User: The target is a DUF3168 domain-containing protein from Eubacteriales, possibly just one domain of it. Where does this nanobody sit on it?

Target sequence: MIRWKEIDDALGAVVSAALGAADLTAGRIRDDVKAPLVRRSYRIDVGQTDGMGTDDYAETGCDIEIYFYPADGTRPRDELNAAADAIRTALREGVTVQDVVLIPEDDITCDADGETLTVMLRLTWIETAEETGEFMEEMVYG

Starting nanobody: DVQLQASGGGSVQAGGSLRLSCVASQNIESFLYMGWYRQVPGSQRERVALIHKDKTSSAGSVEGRFTISRDNAKNSIYLQMNNLKPEDSAVYYCRAVLRRSYWGQGTQVTVSS

Co-folded model of the target and the binder:
């Protein structure tokens, strides 16, 4: 069974690496801040998991939102577009967690609003009873 | 690149039946799984039925009425929809998962009272 924290950690590693490779090295920040004190930075919100299936297997999914905040004093449009390209490219063929590839359900949505980039996707995967040791269809974490 | 062609939708009276088809441009045995989904305008897409290896499942709202199946020789999956209700009206999409998701263009199902 894949847990929220493992998804959160894997996404952080992938996004950090993608931004670094694009010369957009950024610090990861927590959800609690009203506005980021440090720029360049990003935040990841991992939604609760849900599933549909039988005793033998389920399709599980979760919604992901990634917020990127560009460096002060730069031309934000170019930086936001570059970050969107880097993050989308890094995530488009999935994220590996515990030998399972979590696959985007649809195209990854990127929306640049002023000085903030929002990246939205839903990851989906199959979980089997053999992999989890128990059926986790209705487990919810907030 | 994978392409999926969905068909078989139409208008039917409540209590009627329809069979949807989804033809893939490649061998469907290579996919991790496939499924049928539906969407009413303004709502999120809903999972309806899945097929993974030799096992199938369906959503509780359609349990006992809808059956997913596949024909590897025709590179196709099907959705047999029986005892249709007005609330089943939606655009039905097929999906195949390999290294990414592939979606069909959708086929409209309209069920009249």
């Amino acid at each position: 069974m894949i847990r929220w924290k493992e998804i959160d950690d894997a996404l952080g590693a992938v996004v950090s690496a993608a931004l670094g490779a694009a010369d957009l090295t950024a610090g990861r920040i927590r959800d609690d801040v009203k506005a980021p004190l440090v720029r360049r930075s990003y935040r990841i919100d991992v939604g609760q998991t849900d599933g549909m299936g039988t005793d033998d297997y389920a399709e599980t999914g979760c919604d992901i939102e990634i917020y990127f905040y560009p460096a002060d004093g730069t031309r934000p449009r170019d930086e936001l577009n570059a970050a969107a390209d880097a993050i989308r490219t890094a995530l488009r063929e999935g994220v590996t967690v515990q030998d399972v590839v979590l696959i985007p359900e649809d195209d990854i949505t990127c929306d640049a609003d002023g000085e903030t980039l929002t990246v939205m996707l839903r990851l989906t995967w199959i979980e089997t009873a053999e992999e989890t040791g128990e059926f986790m269809e209705e487990m919810v974490y907030g | 690149d994978v392409q999926l062609q969905a068909s078989g939708g139409g208008s039917v009276q409540a209590g009627g039946s329809l069979r949807l088809s989804c033809v893939a441009s490649q061998n469907i045995e290579s996919f991790l799984y496939m499924g049928w989904y539906r969407q009413v305008p303004g709502s999120q897409r809903e999972r309806v039925a899945l097929i993974h290896k030799d096992k199938t499942s369906s959503a509780g709202s359609v349990e006992g009425r809808f059956t997913i199946s596949r024909d590897n020789a025709k590179n196709s999956i099907y959705l047999q929809m029986n005892n249709l209700k007005p609330e089943d009206s939606a655009v039905y999409y097929c999906r195949a998962v390999l290294r990414r998701s592939y979606w069909g263009q959708g086929t409209q199902v309209t069920v009249s009272s």

Reply: The modelled site lies mostly on strands, mixing the target's acidic D56, E59, E105 and D106 with its hydrophobic M52, Y57, I103 and I126. Every structure here is computed, and each statement about binding is a prediction from the modelled interface, not a measurement. Numbering runs sequentially along each chain, without an antibody scheme.

User: With the starting nanobody as the current lead, what do L50→F and S101→F do?

Reply: In CDR2, L50 rests against target Y57 and E59, with a backbone hydrogen bond to Y57. In CDR3, S101 hydrogen-bonds to the target backbone at P104 and E105. Predicted binding is weaker with the pair, and no reliable pose emerges. The rings may crowd the interface, but their effects cannot be separated.

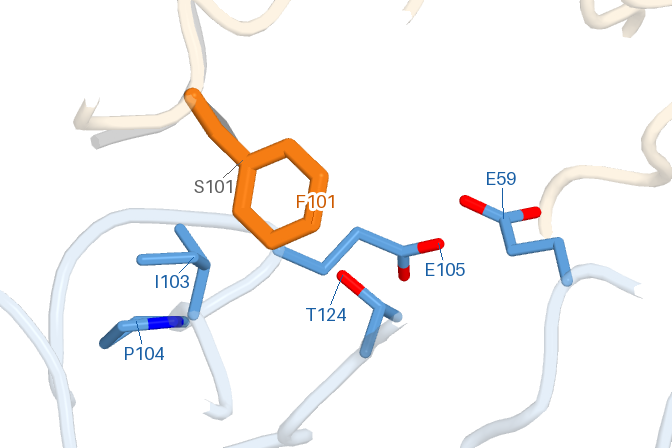
Binder S101→F is overlaid on the earlier pose, with the old side chain gray, the new one orange, and target residues including P104 and E105 blue. In every panel, a dashed line is a polar contact in that particular model; some don't hold up in repeat predictions, and the text doesn't count them.

User: What about L50→A with R99→N?

Reply: L50 has those same contacts, while R99 in CDR3 only grazes target E93 and I103. This variant is a poorer predicted binder, and its placement is uncertain. Lost packing at position 50 is one possible cause.

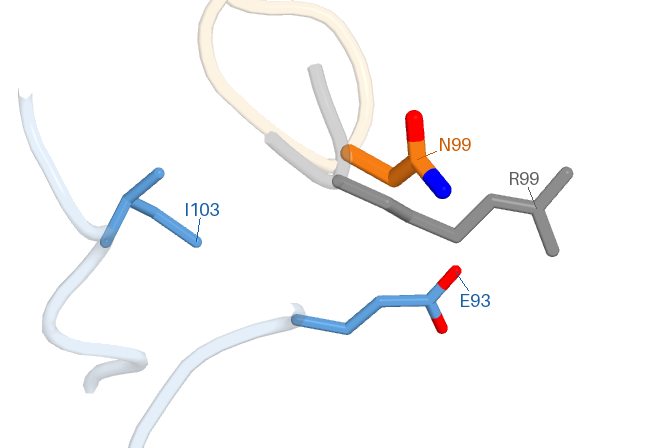
Binder R99→N is overlaid on the earlier pose beside target E93 and I103.

User: And S58→G with S101→G?

Reply: S58 in CDR2 has no consistent target contact, whereas S101 bonds to the target backbone. The pair is computed to be unfavorable. There is no dependable pose, but glycine removes the hydroxyls and may loosen both loops.

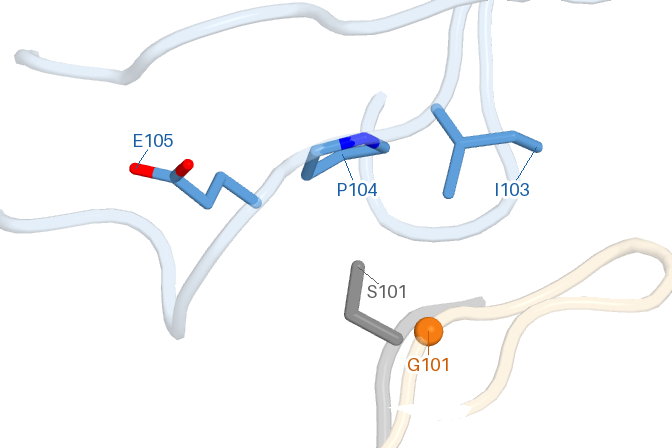
Binder S101→G is overlaid on the earlier pose near target I103, P104 and E105.

User: How does K53→E fare?

Reply: K53 sits in CDR2 without a lasting target contact. Reversing its charge gives a large predicted gain, and this variant becomes the current lead. E53 finds no steady partner either. Elsewhere, binder L50 stops packing against target Y57, and binder W103 loses its hydrogen bond to target D106. These contacts do not explain the gain.

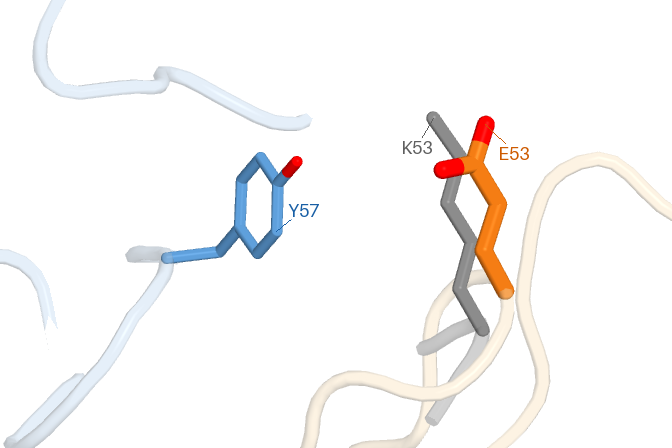
Binder K53→E is shown with target Y57.

User: What happens with R95→F and V97→Y?

Reply: Both are in CDR3. R95 forms a salt bridge with target E59, hydrogen-bonds to T124 and lies against E105, while V97 meets target I103. Predicted binding is much weaker, with no clear pose. Phenylalanine cannot replace arginine's polar bonds, and tyrosine may be too large for valine's place, so either could contribute.

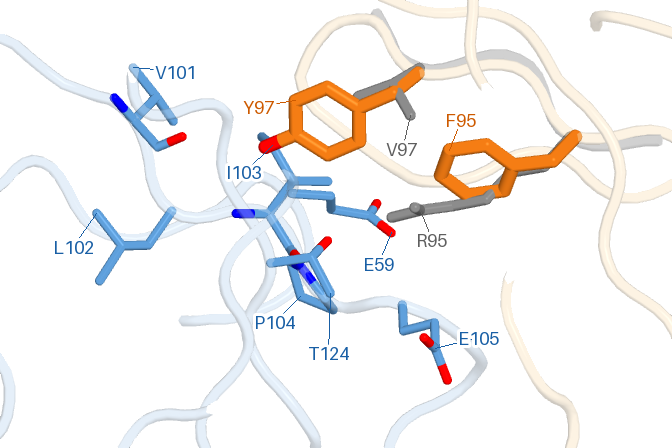
Binder R95→F and V97→Y are overlaid on the earlier pose near target E59, I103, E105 and T124.

User: What does S57→G do?

Reply: In the current lead, this CDR2 serine only brushes target T54 and Y57. Predicted binding is essentially unchanged, and the substitution is not kept. Glycine lightly touches those residues and target M52, suggesting that the serine side chain adds little at this stage.

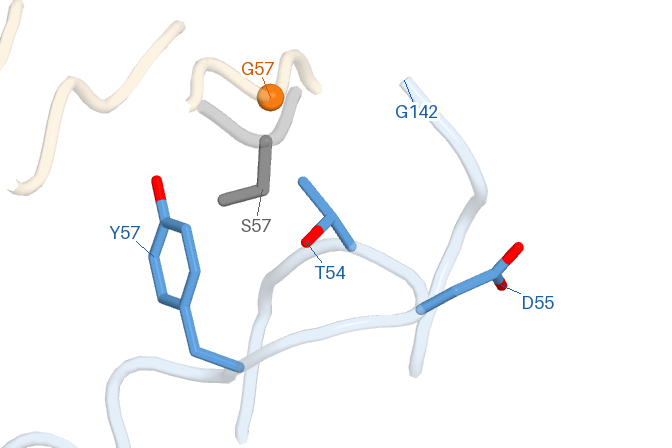
Binder S57→G is shown with target T54, D55 and Y57.

User: How about Y33→F with L98→P?

Reply: Y33 in CDR1 hydrogen-bonds to target E59 and packs against E59 and I126. L98 in CDR3 just reaches target I103. The trial yields a large predicted loss, and the new contacts are uncertain. The missing hydroxyl, a loop constrained by proline, or both could be responsible.

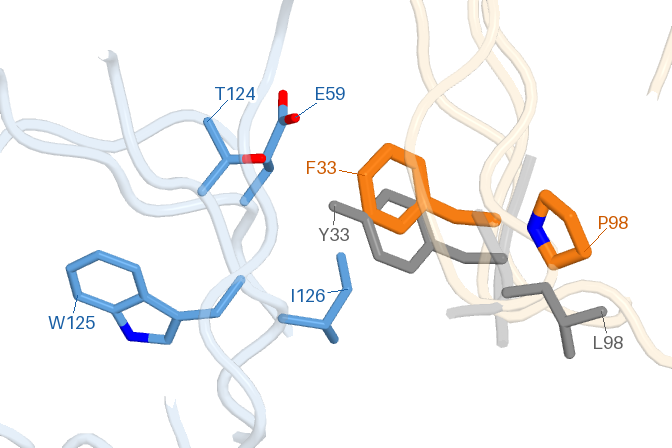
Binder Y33→F and L98→P are shown with target E59, T124 and I126.

User: And Y33→S alone?

Reply: This replaces the tyrosine that contacts target E59 and I126. The result is a poorer predicted binder. S33 makes no steady contact, although binder L32 now settles against target I126. Serine has a hydroxyl but is probably too short to deliver it to E59.

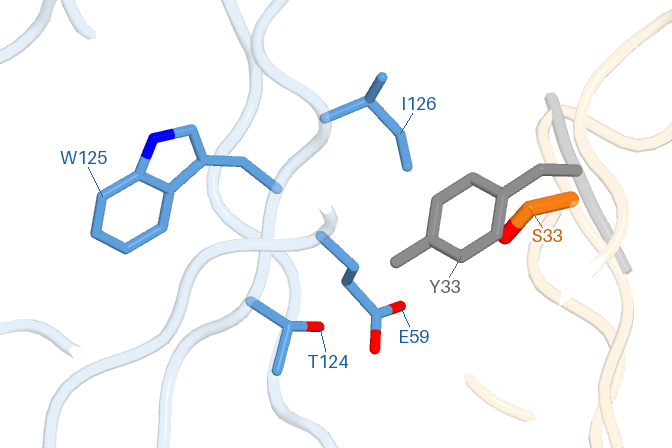
Binder Y33→S is shown with target E59, W125 and I126.

User: What about Y33→P?

Reply: The same hydrogen bond and ring packing are involved. Proline is computed to be strongly unfavorable, and no trustworthy pose results. Like serine, it lacks tyrosine's reach and aromatic surface, and it may also distort CDR1.

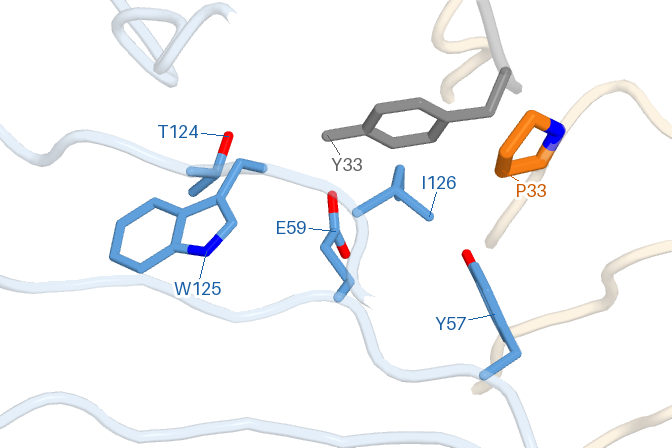
Binder Y33→P is shown with target Y57, E59 and I126.

User: What comes of R100→G with S101→F?

Reply: R100 in CDR3 lies near the similarly charged target R92, and S101 bonds to the backbone of target P104 and E105. Predicted binding is far weaker, leaving the pose unresolved. Any relief of repulsion may be outweighed by lost hydrogen bonds, added bulk or a looser loop.

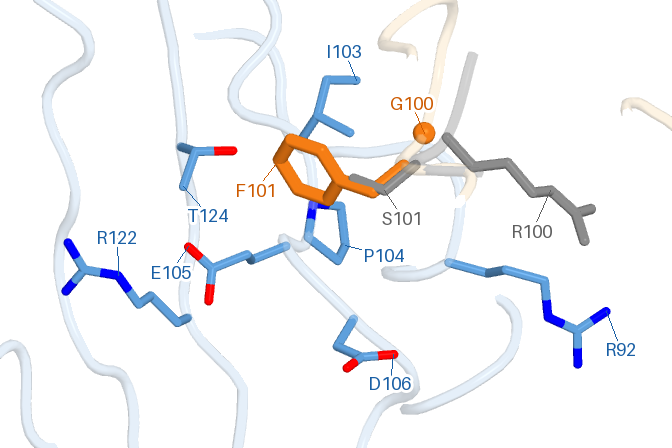
Binder R100→G and S101→F are overlaid on the earlier pose near target R92, P104 and E105.

User: How do H52→Y and S58→Y fare?

Reply: In CDR2, H52 lies against target Y57 and I126, while S58 has no regular partner. Predicted binding is stronger, so both substitutions join E53 in the current lead. Y52 keeps histidine's partners, and Y58 skims target M52. A larger ring may cover the hydrophobic patch more fully, but neither substitution can be credited alone.

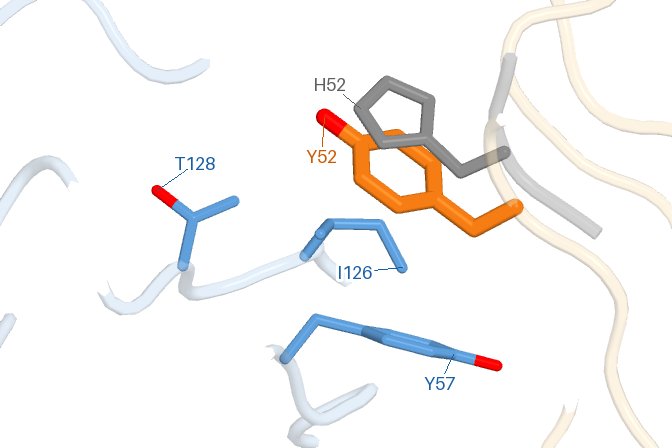
Binder H52→Y is shown with target Y57, I126 and T128.

User: What does S101→G do by itself?

Reply: S101 still bonds to the backbone of target P104 and E105 and packs against E105. Replacing it brings a large predicted loss, with no settled pose. This trial isolates the serine's importance. A small hydroxyl-bearing side chain probably suits this close approach to a strand, which also fits the predicted losses in the pairs containing F101.

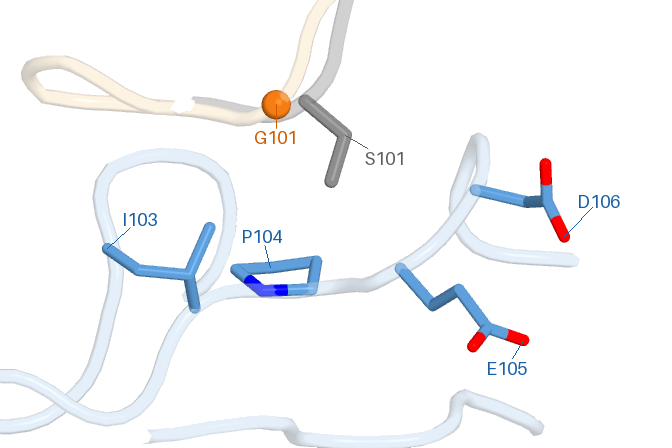
Binder S101→G is shown with target P104, E105 and D106.

User: And K55→Y with R100→M?

Reply: K55 in CDR2 packs against target D56 and Y57, with a backbone hydrogen bond to Y57. R100 remains near target R92. The variant is a much poorer predicted binder. Y55 retains the packing but loses the hydrogen bond, while M100 lies against target R92 and E93. Losing that bond, or positive charge near acidic D56 and E93, may outweigh the new packing.

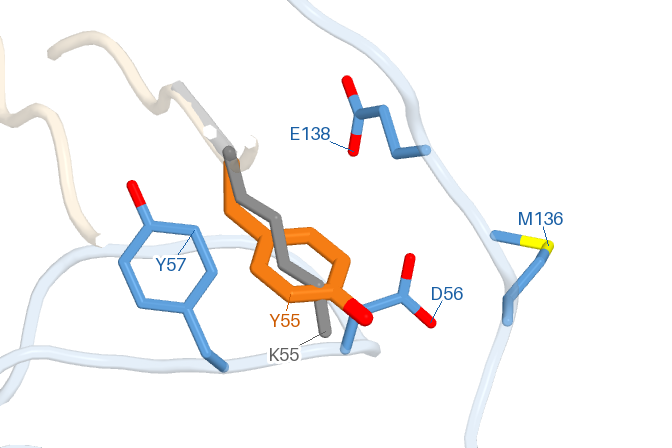
Binder K55→Y is shown near target D56 and Y57, with the old binder overlaid on the new pose.

User: What about R100→Q?

Reply: This removes the positive charge beside target R92. Predicted binding stays about level, so the current lead keeps arginine. Q100 makes only glancing contact with target R92, E93 and I103. Perhaps arginine's repulsion from R92 is offset by attraction to E93.

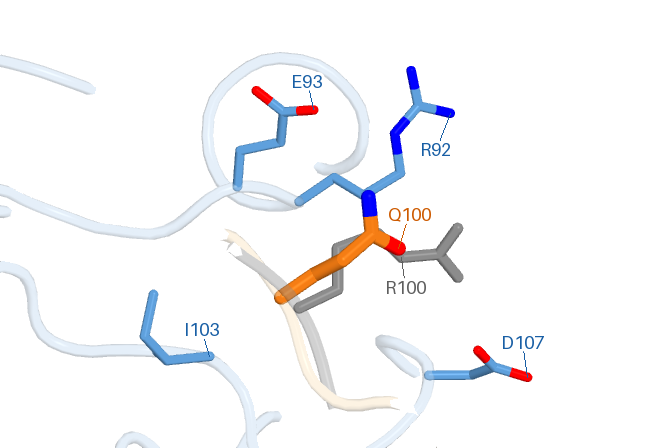
Binder R100→Q is shown with target R92, E93 and I103.

User: What does T56→P do?

Reply: T56 in CDR2 lightly touches target T54 and Y57. The substitution is computed to be favorable and enters the current lead. Proline makes the same faint contacts, so these do not account for the gain. It may instead steady the loop in a useful shape.

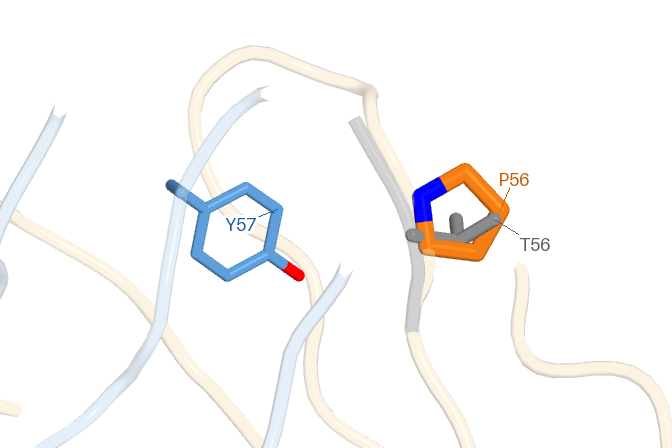
Binder T56→P is shown with target Y57.

User: Which design comes out best overall?

Reply: The nanobody carrying H52→Y, K53→E, T56→P and S58→Y, all in CDR2. It is a far better predicted binder than the start, with a confidently modelled interface.

Final sequence: DVQLQASGGGSVQAGGSLRLSCVASQNIESFLYMGWYRQVPGSQRERVALIYEDKPSYAGSVEGRFTISRDNAKNSIYLQMNNLKPEDSAVYYCRAVLRRSYWGQGTQVTVSS

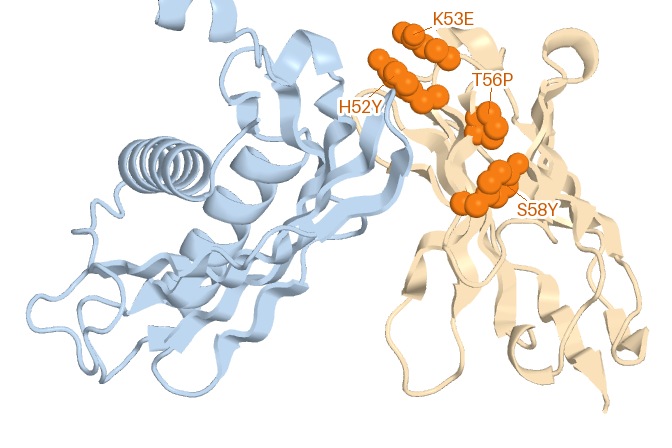
The whole final complex shows the target in pale blue and the binder in pale orange, with side chains that differ from the start as orange spheres.

User: What does this target want from a binder?

Reply: The predictions favor surrounding target E59 with polar partners: hydrogen bonds from binder Y33 and Y37, and salt bridges from binder R47 and R95. Along target I103 to D106, they favor a small hydrogen-bonding serine at binder position 101, accompanied by packing from V97 and W103 and a salt bridge from R45. The roles of framework residues Y37, R45, R47 and W103 rest on modelled contacts alone.

In CDR2, the favored design sets aromatic Y52 against target Y57, I126 and T128, aliphatic L50 against target M52 and E59, and lysine at 55 beside target D56. It also keeps binder E53, P56 and Y58, although they make little direct contact. In CDR3, position 100 accepts arginine or glutamine.

The predictions argue against serine or proline at binder position 33 and glycine at 101. Less certainly, because the evidence comes from paired substitutions, they discourage aromatic replacements at 50, 55, 95, 97 and 101.